Fitting a helical minibinder to a bacterial cytidyltransferase-like domain

A surface that mixes oily side chains with charges of both signs asks a binder to cover nonpolar groups without stranding charged ones away from water. That is the problem at this site on a bacterial cytidyltransferase-like domain-containing protein. Every structure here, and every gain, loss or tie, is a computed estimate rather than a measurement.

The target sequence: MAKALVFGTFDVLHEGHKFFLTKAKELADELIAVVALDEYVEMIKKKKPVEDQYQRMENVRKTGIANEVVLSDKEIGTYIIVKEKNPDVIAFGYDQSELAEDFINWIKDNNLNIKTAVIDPFHPEQYKSSLLSK

The starting binder, of 68 residues: QRRRAFSRRFRRAVRRMMREYRRARARGADASEIAELLVRRILREFGVSRGRLAAFFGIAPSDLEDDQ

Backbone model:
Amino acid sequence: MAKALVFGTFDVLHEGHKFFLTKAKELADELIAVVALDEYVEMIKKKKPVEDQYQRMENVRKTGIANEVVLSDKEIGTYIIVKEKNPDVIAFGYDQSELAEDFINWIKDNNLNIKTAVIDPFHPEQYKSSLLSK
Amino acid sequence: QRRRAFSRRFRRAVRRMMREYRRARARGADASEIAELLVRRILREFGVSRGRLAAFFGIAPSDLEDDQ
């Protein structure tokens, strides 16, 4: 049974997050969503998330798309959660190509056999709903 | 190789930075001000973009953009 894993903040969950989760789920039989810690979000965004990590996890769970929702590792860079969950693929969004490339280098450095996928929208023009349709 | 050495140094520095952040939080310091200082230091020291640092934390660029 194939497993996919994704990382994300999922703060104030919206249709963009749900499409990403749905597309990632389509790559496998099960999907694991790893939710960034509050302190990770604050470090990167320079402000607290709108919703704390437990609320963000609950929001992802409520979509019913991910089979399992977990928090990021407490010790950054250990990737214990990736090793523990042993996914077959880690999926990244179309706009995450740099992220995917960086993670591929990390996998090689750590001698791991995990595939990476970029969820490329087959119809970029069809993504005009909220941003381009007007 | 050079990429491996850089990656190990970067990862070690980020991990130490997170420990500093946690200690400051435990002492009641303003966590947002400390986080901003520490992030700026990492970006400058290693010559990396915020996007690359975000990737290391598992945060997608779209999540950065969608923070309304």

One target helix presents Y40, V41, M43 and I44 between the acids E39 and E42 and the lysines K45 through K48. Nearby lie a loop carrying K74 through T78 and a helical stretch with D102, W106 and D109. The binder meets them with four helices. Each variant makes one replacement in the incumbent, the best design so far, and is compared with it.

R11F replaces an arginine in the binder's first helix that rests against target G77 and W106. The variant scores below the incumbent in predicted binding. Phenylalanine keeps G77 but loses W106, and the salt bridge from binder R19 to target E75 also disappears. A long, flexible cation may suit the tryptophan's surroundings better than a rigid ring does.

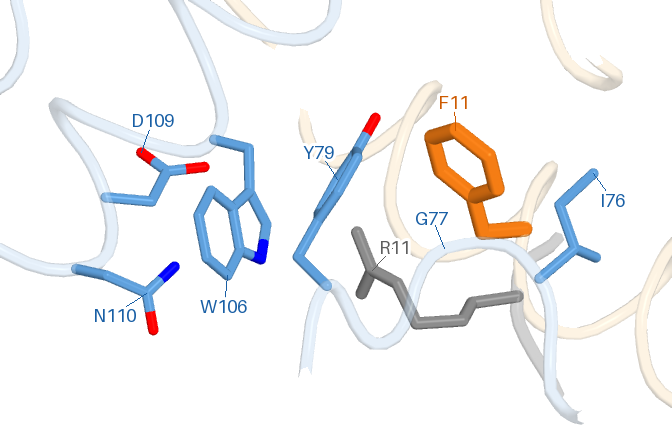
R11F near target G77 and W106, with the old side chain in gray, the new one in orange and target residues in blue. Each close-up shows one of several predicted models, with close polar atoms joined by dashes; only those that persist from model to model count as bonds in the text.

A60G removes the methyl group from a binder loop residue with no lasting target contact. Predicted binding is essentially unchanged, so alanine stays. The glycine only grazes target D95, and the extra backbone freedom apparently offers little here.

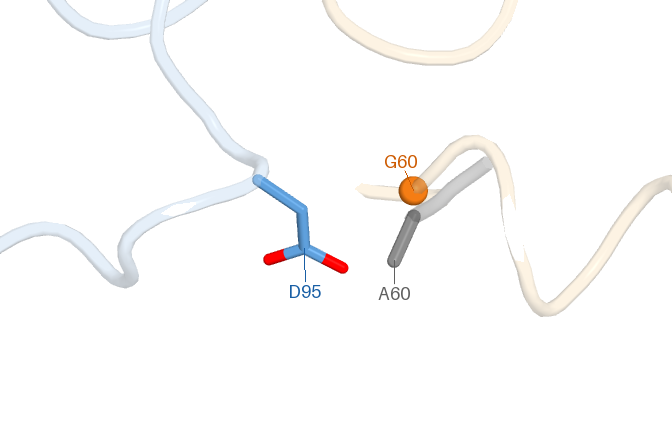
A60G near target D95, with the old binder laid onto the new pose.

R19F exchanges a first-helix arginine, salt-bridged to target E75, for an aromatic ring. The prediction is a tie, and the incumbent stands. Phenylalanine finds no steady partner, which suggests that this bridge is dispensable. Exposed ion pairs often contribute little because water solvates the separated charges so well.

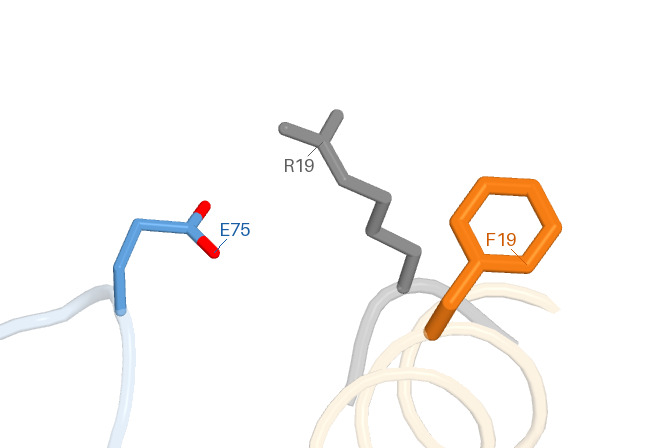
R19F beside target E75.

L38E puts an acid in the binder's second helix, where leucine just brushes target M43. By the model, this variant is about as likely to bind as the incumbent, and it is set aside. The glutamate makes no steady contact and can probably remain in water. Elsewhere, binder S32 meets target E42 while several first-helix contacts lapse.

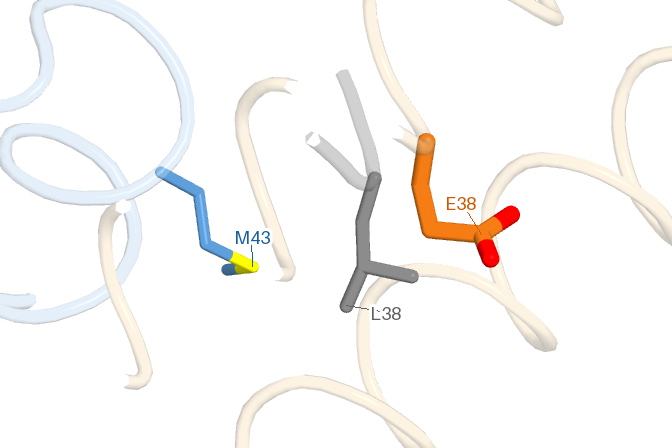
L38E beside target M43.

S7R lengthens a first-helix serine that has no regular partner on the target. The variant comes out level in the prediction and is not kept. Arginine does reach target N105 and forms a salt bridge with D109, so a plausible new contact need not bring a benefit.

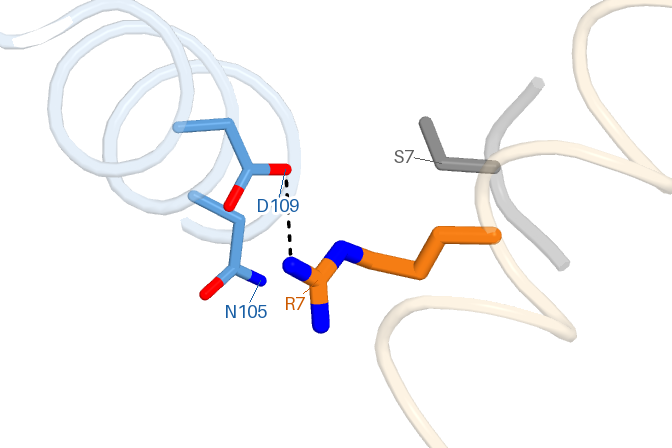
S7R with target N105 and D109.

D67N neutralizes an aspartate in the binder's fourth helix that lies against target K45 and pairs with K47. Predicted binding holds steady, and aspartate is retained. Asparagine loses both contacts, suggesting that this end of the binder carries little of the load.

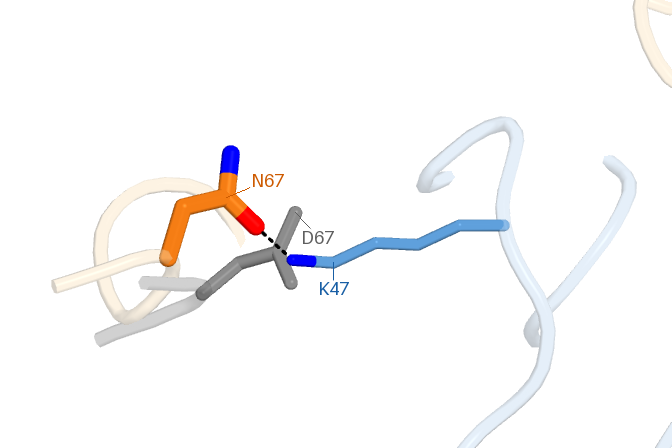
D67N near target K47, with the old binder laid onto the new pose.

S62H places a ring on the fourth helix, where serine only skims target D95. The model finds no real difference, so serine remains. Histidine makes equally marginal contact, and its added bulk seems to go unused.

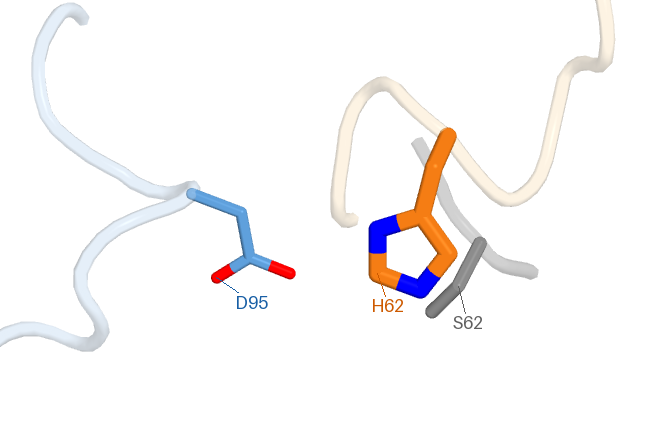
S62H near target D95, with the old binder laid onto the new pose.

L53R brings a charge to the binder's third helix, where leucine packs against target I44. It is predicted to impair binding severely and is discarded. The model cannot place this variant with confidence, so there are no reliable new contacts to read. A likely cause is the cost of forcing a guanidinium group into a nonpolar contact, close to a run of target lysines.

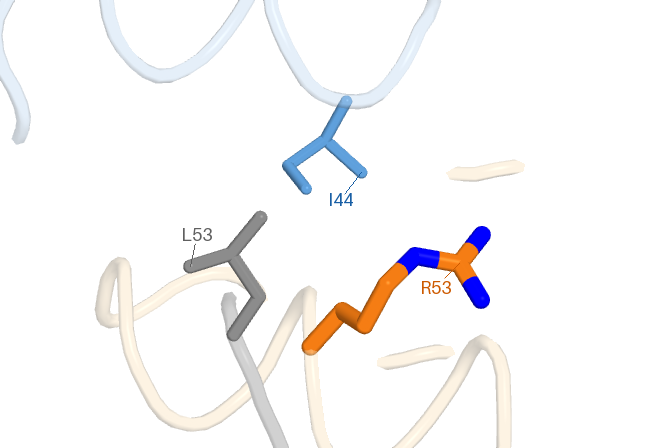
L53R with target I44.

V39T swaps a methyl for a hydroxyl on a second-helix valine that touches target M43. The variant comes out ahead in the prediction and becomes the incumbent. Threonine, similar in shape, still touches M43. Elsewhere, binder F6 meets target D102, binder A35 meets target K46, and binder R52 pairs with target E98, while a few first-helix contacts drop away. The pose may have settled differently, but the local contact does not explain the gain.

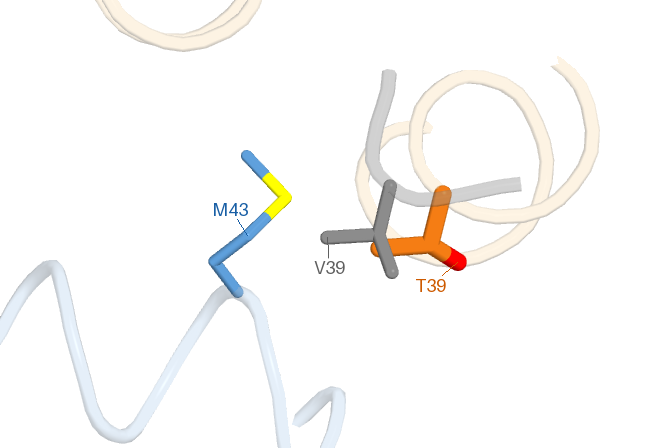
V39T against target M43.

L53F offers target I44 an aromatic ring in place of the binder's leucine. In predicted binding it ties with the V39T incumbent, which stays. Phenylalanine touches both I44 and M43, while binder T39 leaves M43 for a hydrogen bond to target K46. Together with the arginine result, this suggests that nonpolar character matters more at position 53 than exact shape.

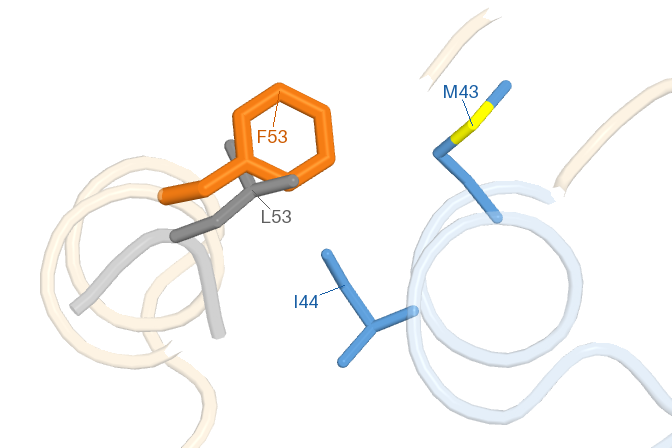
L53F with target M43 and I44.

Q1K adds a positive side chain at the binder's amino terminus, where glutamine lightly touches target E101. The prediction hardly moves, and glutamine is kept. Lysine forms no lasting contact, perhaps because a chain end is too mobile to hold an ion pair.

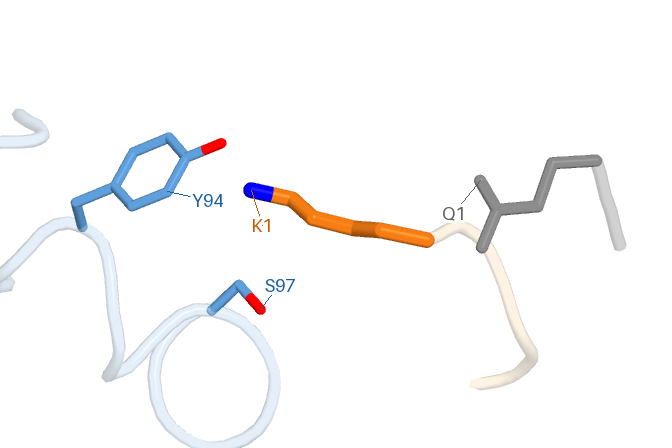
Q1K near target Y94 and S97, with the old binder laid onto the new pose.

R22A truncates a first-helix arginine that bridges to target E39 and hydrogen-bonds to the backbone of K74, despite lying near that lysine's charge. By the model, the variant is less likely to bind, and it is dropped. Alanine reaches neither partner. Binder R4 and R8 gain bridges to target D109, and binder R19 regains target E75, yet these do not compensate. R22 seems to supply a more specific attachment than those other arginines.

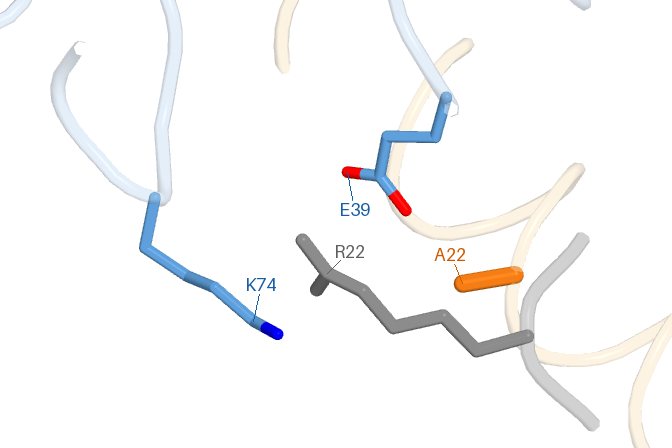
R22A with target E39 and K74.

A31L enlarges a second-helix alanine that makes no steady contact with the target. The replacement is predicted to boost binding, and it joins V39T in the new incumbent. Leucine packs against target E42, K46 and K47. Although these residues end in charges, their stems are hydrocarbon, and leucine probably covers those stems while leaving the tips in water. Contacts shift elsewhere too, including a new bridge from binder R8 to target D109.

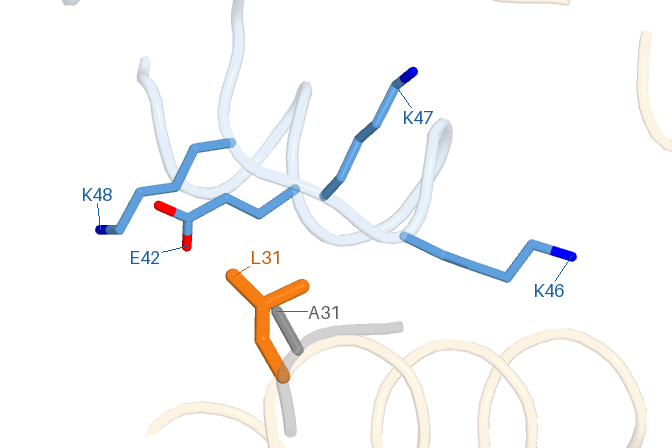
A31L among target E42, K46, K47 and K48.

A54V adds bulk to a third-helix alanine that now sits against target I44. Predicted binding matches that of the V39T/A31L incumbent, so alanine stays. Valine touches the same isoleucine and nothing new, suggesting that the extra carbons fit but have little left to cover.

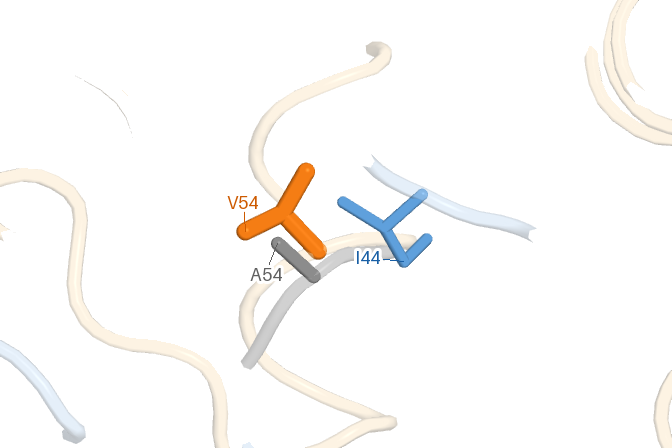
A54V against target I44.

E36D shortens a second-helix glutamate that lies along target K46 and pairs with its charge. The two designs finish even in the prediction, and glutamate is retained. Aspartate preserves both interactions, presumably because the flexible lysine can accommodate either length.

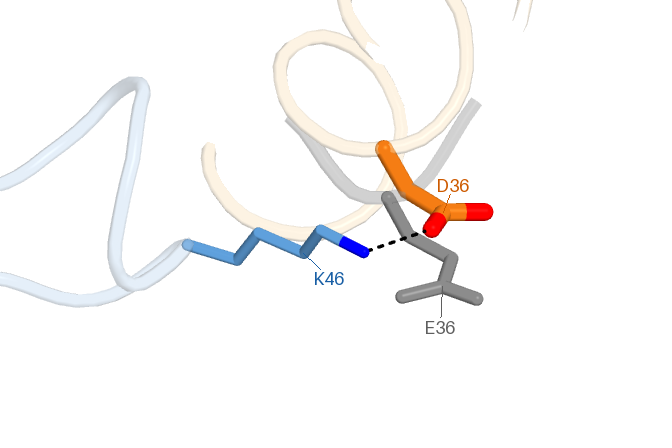
E36D with target K46.

R22Y puts tyrosine in place of the binder arginine that, in this incumbent, packs on target E39, bridges to E39 and E75, and hydrogen-bonds to the K74 backbone. The variant scores far below the incumbent in predicted binding and is rejected. Tyrosine keeps only the packing on E39, and a new bridge from binder R25 to that acid does not rescue it. Since both a small side chain and a large neutral one fall behind, arginine's charge and hydrogen bonding are probably what count.

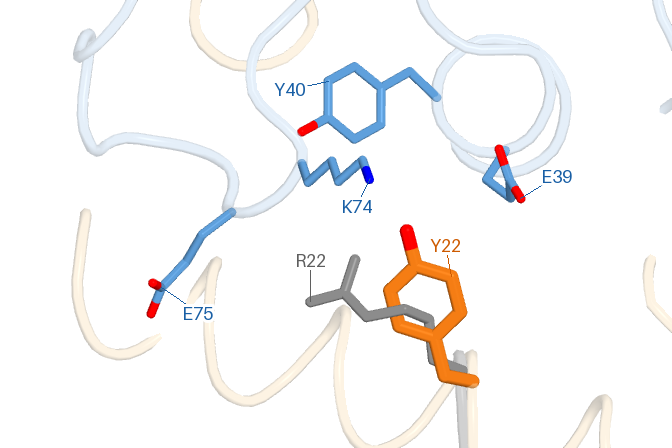
R22Y with target E39, Y40, K74 and E75.

R50K trades one cation for another in the third helix, where binder R50 sits near the like charge of target K46. No change in binding is predicted, and arginine stays. Lysine has the same neighbor, so the variant leaves open whether removing the charge would help.

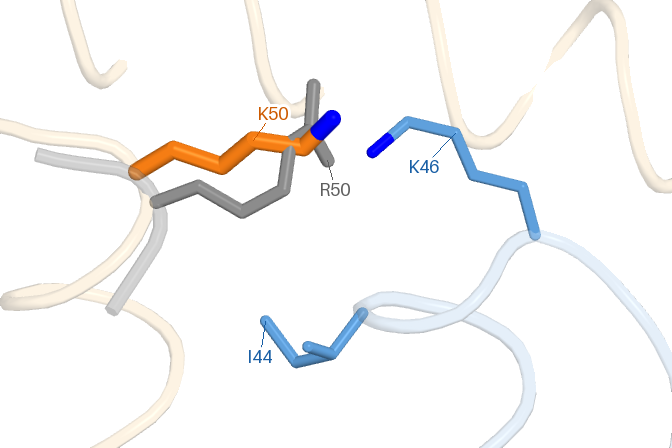
R50K near target I44 and K46.

R15F replaces a first-helix arginine that lies across target E75, I76 and T78. This is predicted to diminish binding, and the incumbent stands. Phenylalanine touches only E75, although binder M18 picks up target I76. The arginine has no salt bridge here, so its value may lie in a long, flexible chain that follows the loop as a ring cannot.

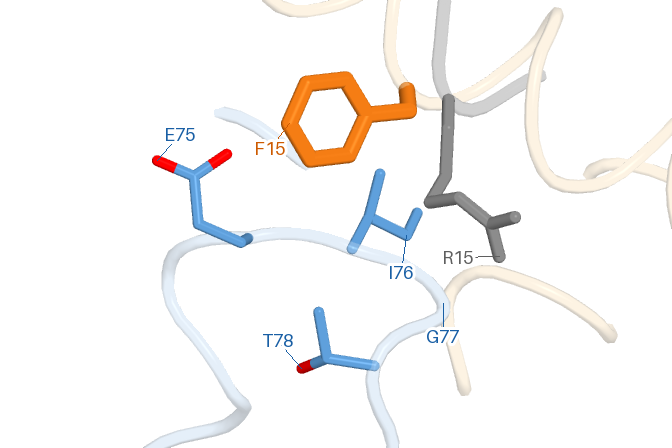
R15F along target E75, I76, G77 and T78.

D63E extends a fourth-helix aspartate that engages target K45 through a backbone hydrogen bond. The variant is neither ahead nor behind in the prediction and is not adopted. Glutamate instead forms a salt bridge with K45 and a hydrogen bond to target T9, apparently an even exchange of polar contacts.

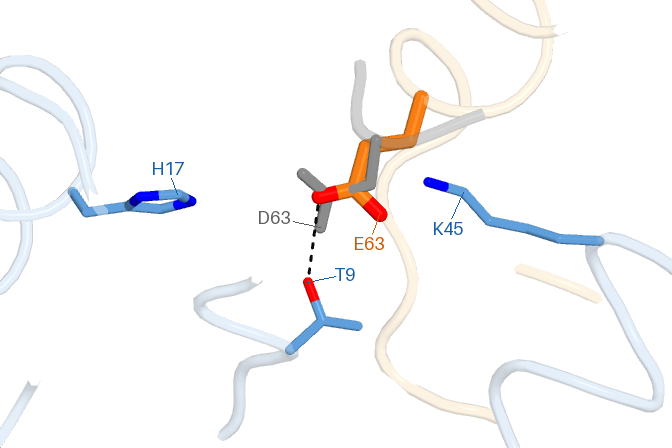
D63E with target T9, H17 and K45.

The best design overall is V39T/A31L. It scores far above the starting binder in predicted binding, and its interface is modelled with confidence.

The final sequence: QRRRAFSRRFRRAVRRMMREYRRARARGADLSEIAELLTRRILREFGVSRGRLAAFFGIAPSDLEDDQ

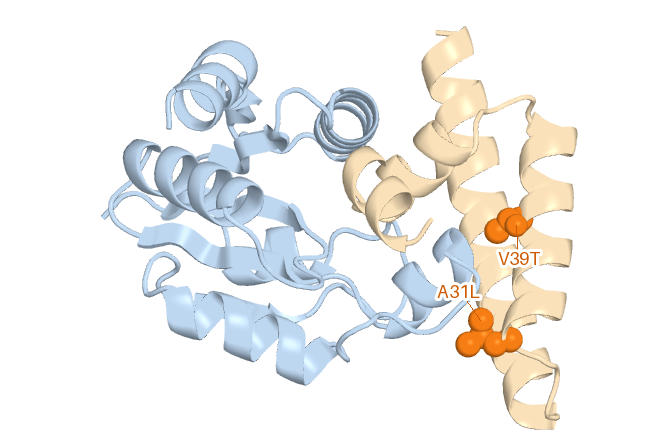
The final complex, with the target in pale blue, the binder in pale orange and the side chains that differ from the start as orange spheres.

The predictions favor a binder that covers the target's nonpolar patch and holds the neighboring loop with arginines. On the patch, binder position 53 needs a hydrophobic side chain against target I44, with leucine and phenylalanine both serving and arginine to be avoided. Binder M17, M18, F57 and I59 also cover this helix, though their importance is untested. At its border, the model prefers leucine to alanine at binder position 31, against target E42, K46 and K47, and threonine to valine at position 39, beside target M43.

Along the loop, the predictions favor arginine at binder position 22, joining target E39, E75 and the K74 backbone, and at positions 11 and 15, lying along target E75 through T78. The aromatic replacements tried at these three positions all fall behind, as does truncation at 22. Changes at the binder's ends and the gain or loss of outlying salt bridges make little predicted difference, so the model gives more reason to protect the nonpolar patch and these arginines than to add charge pairs around the rim.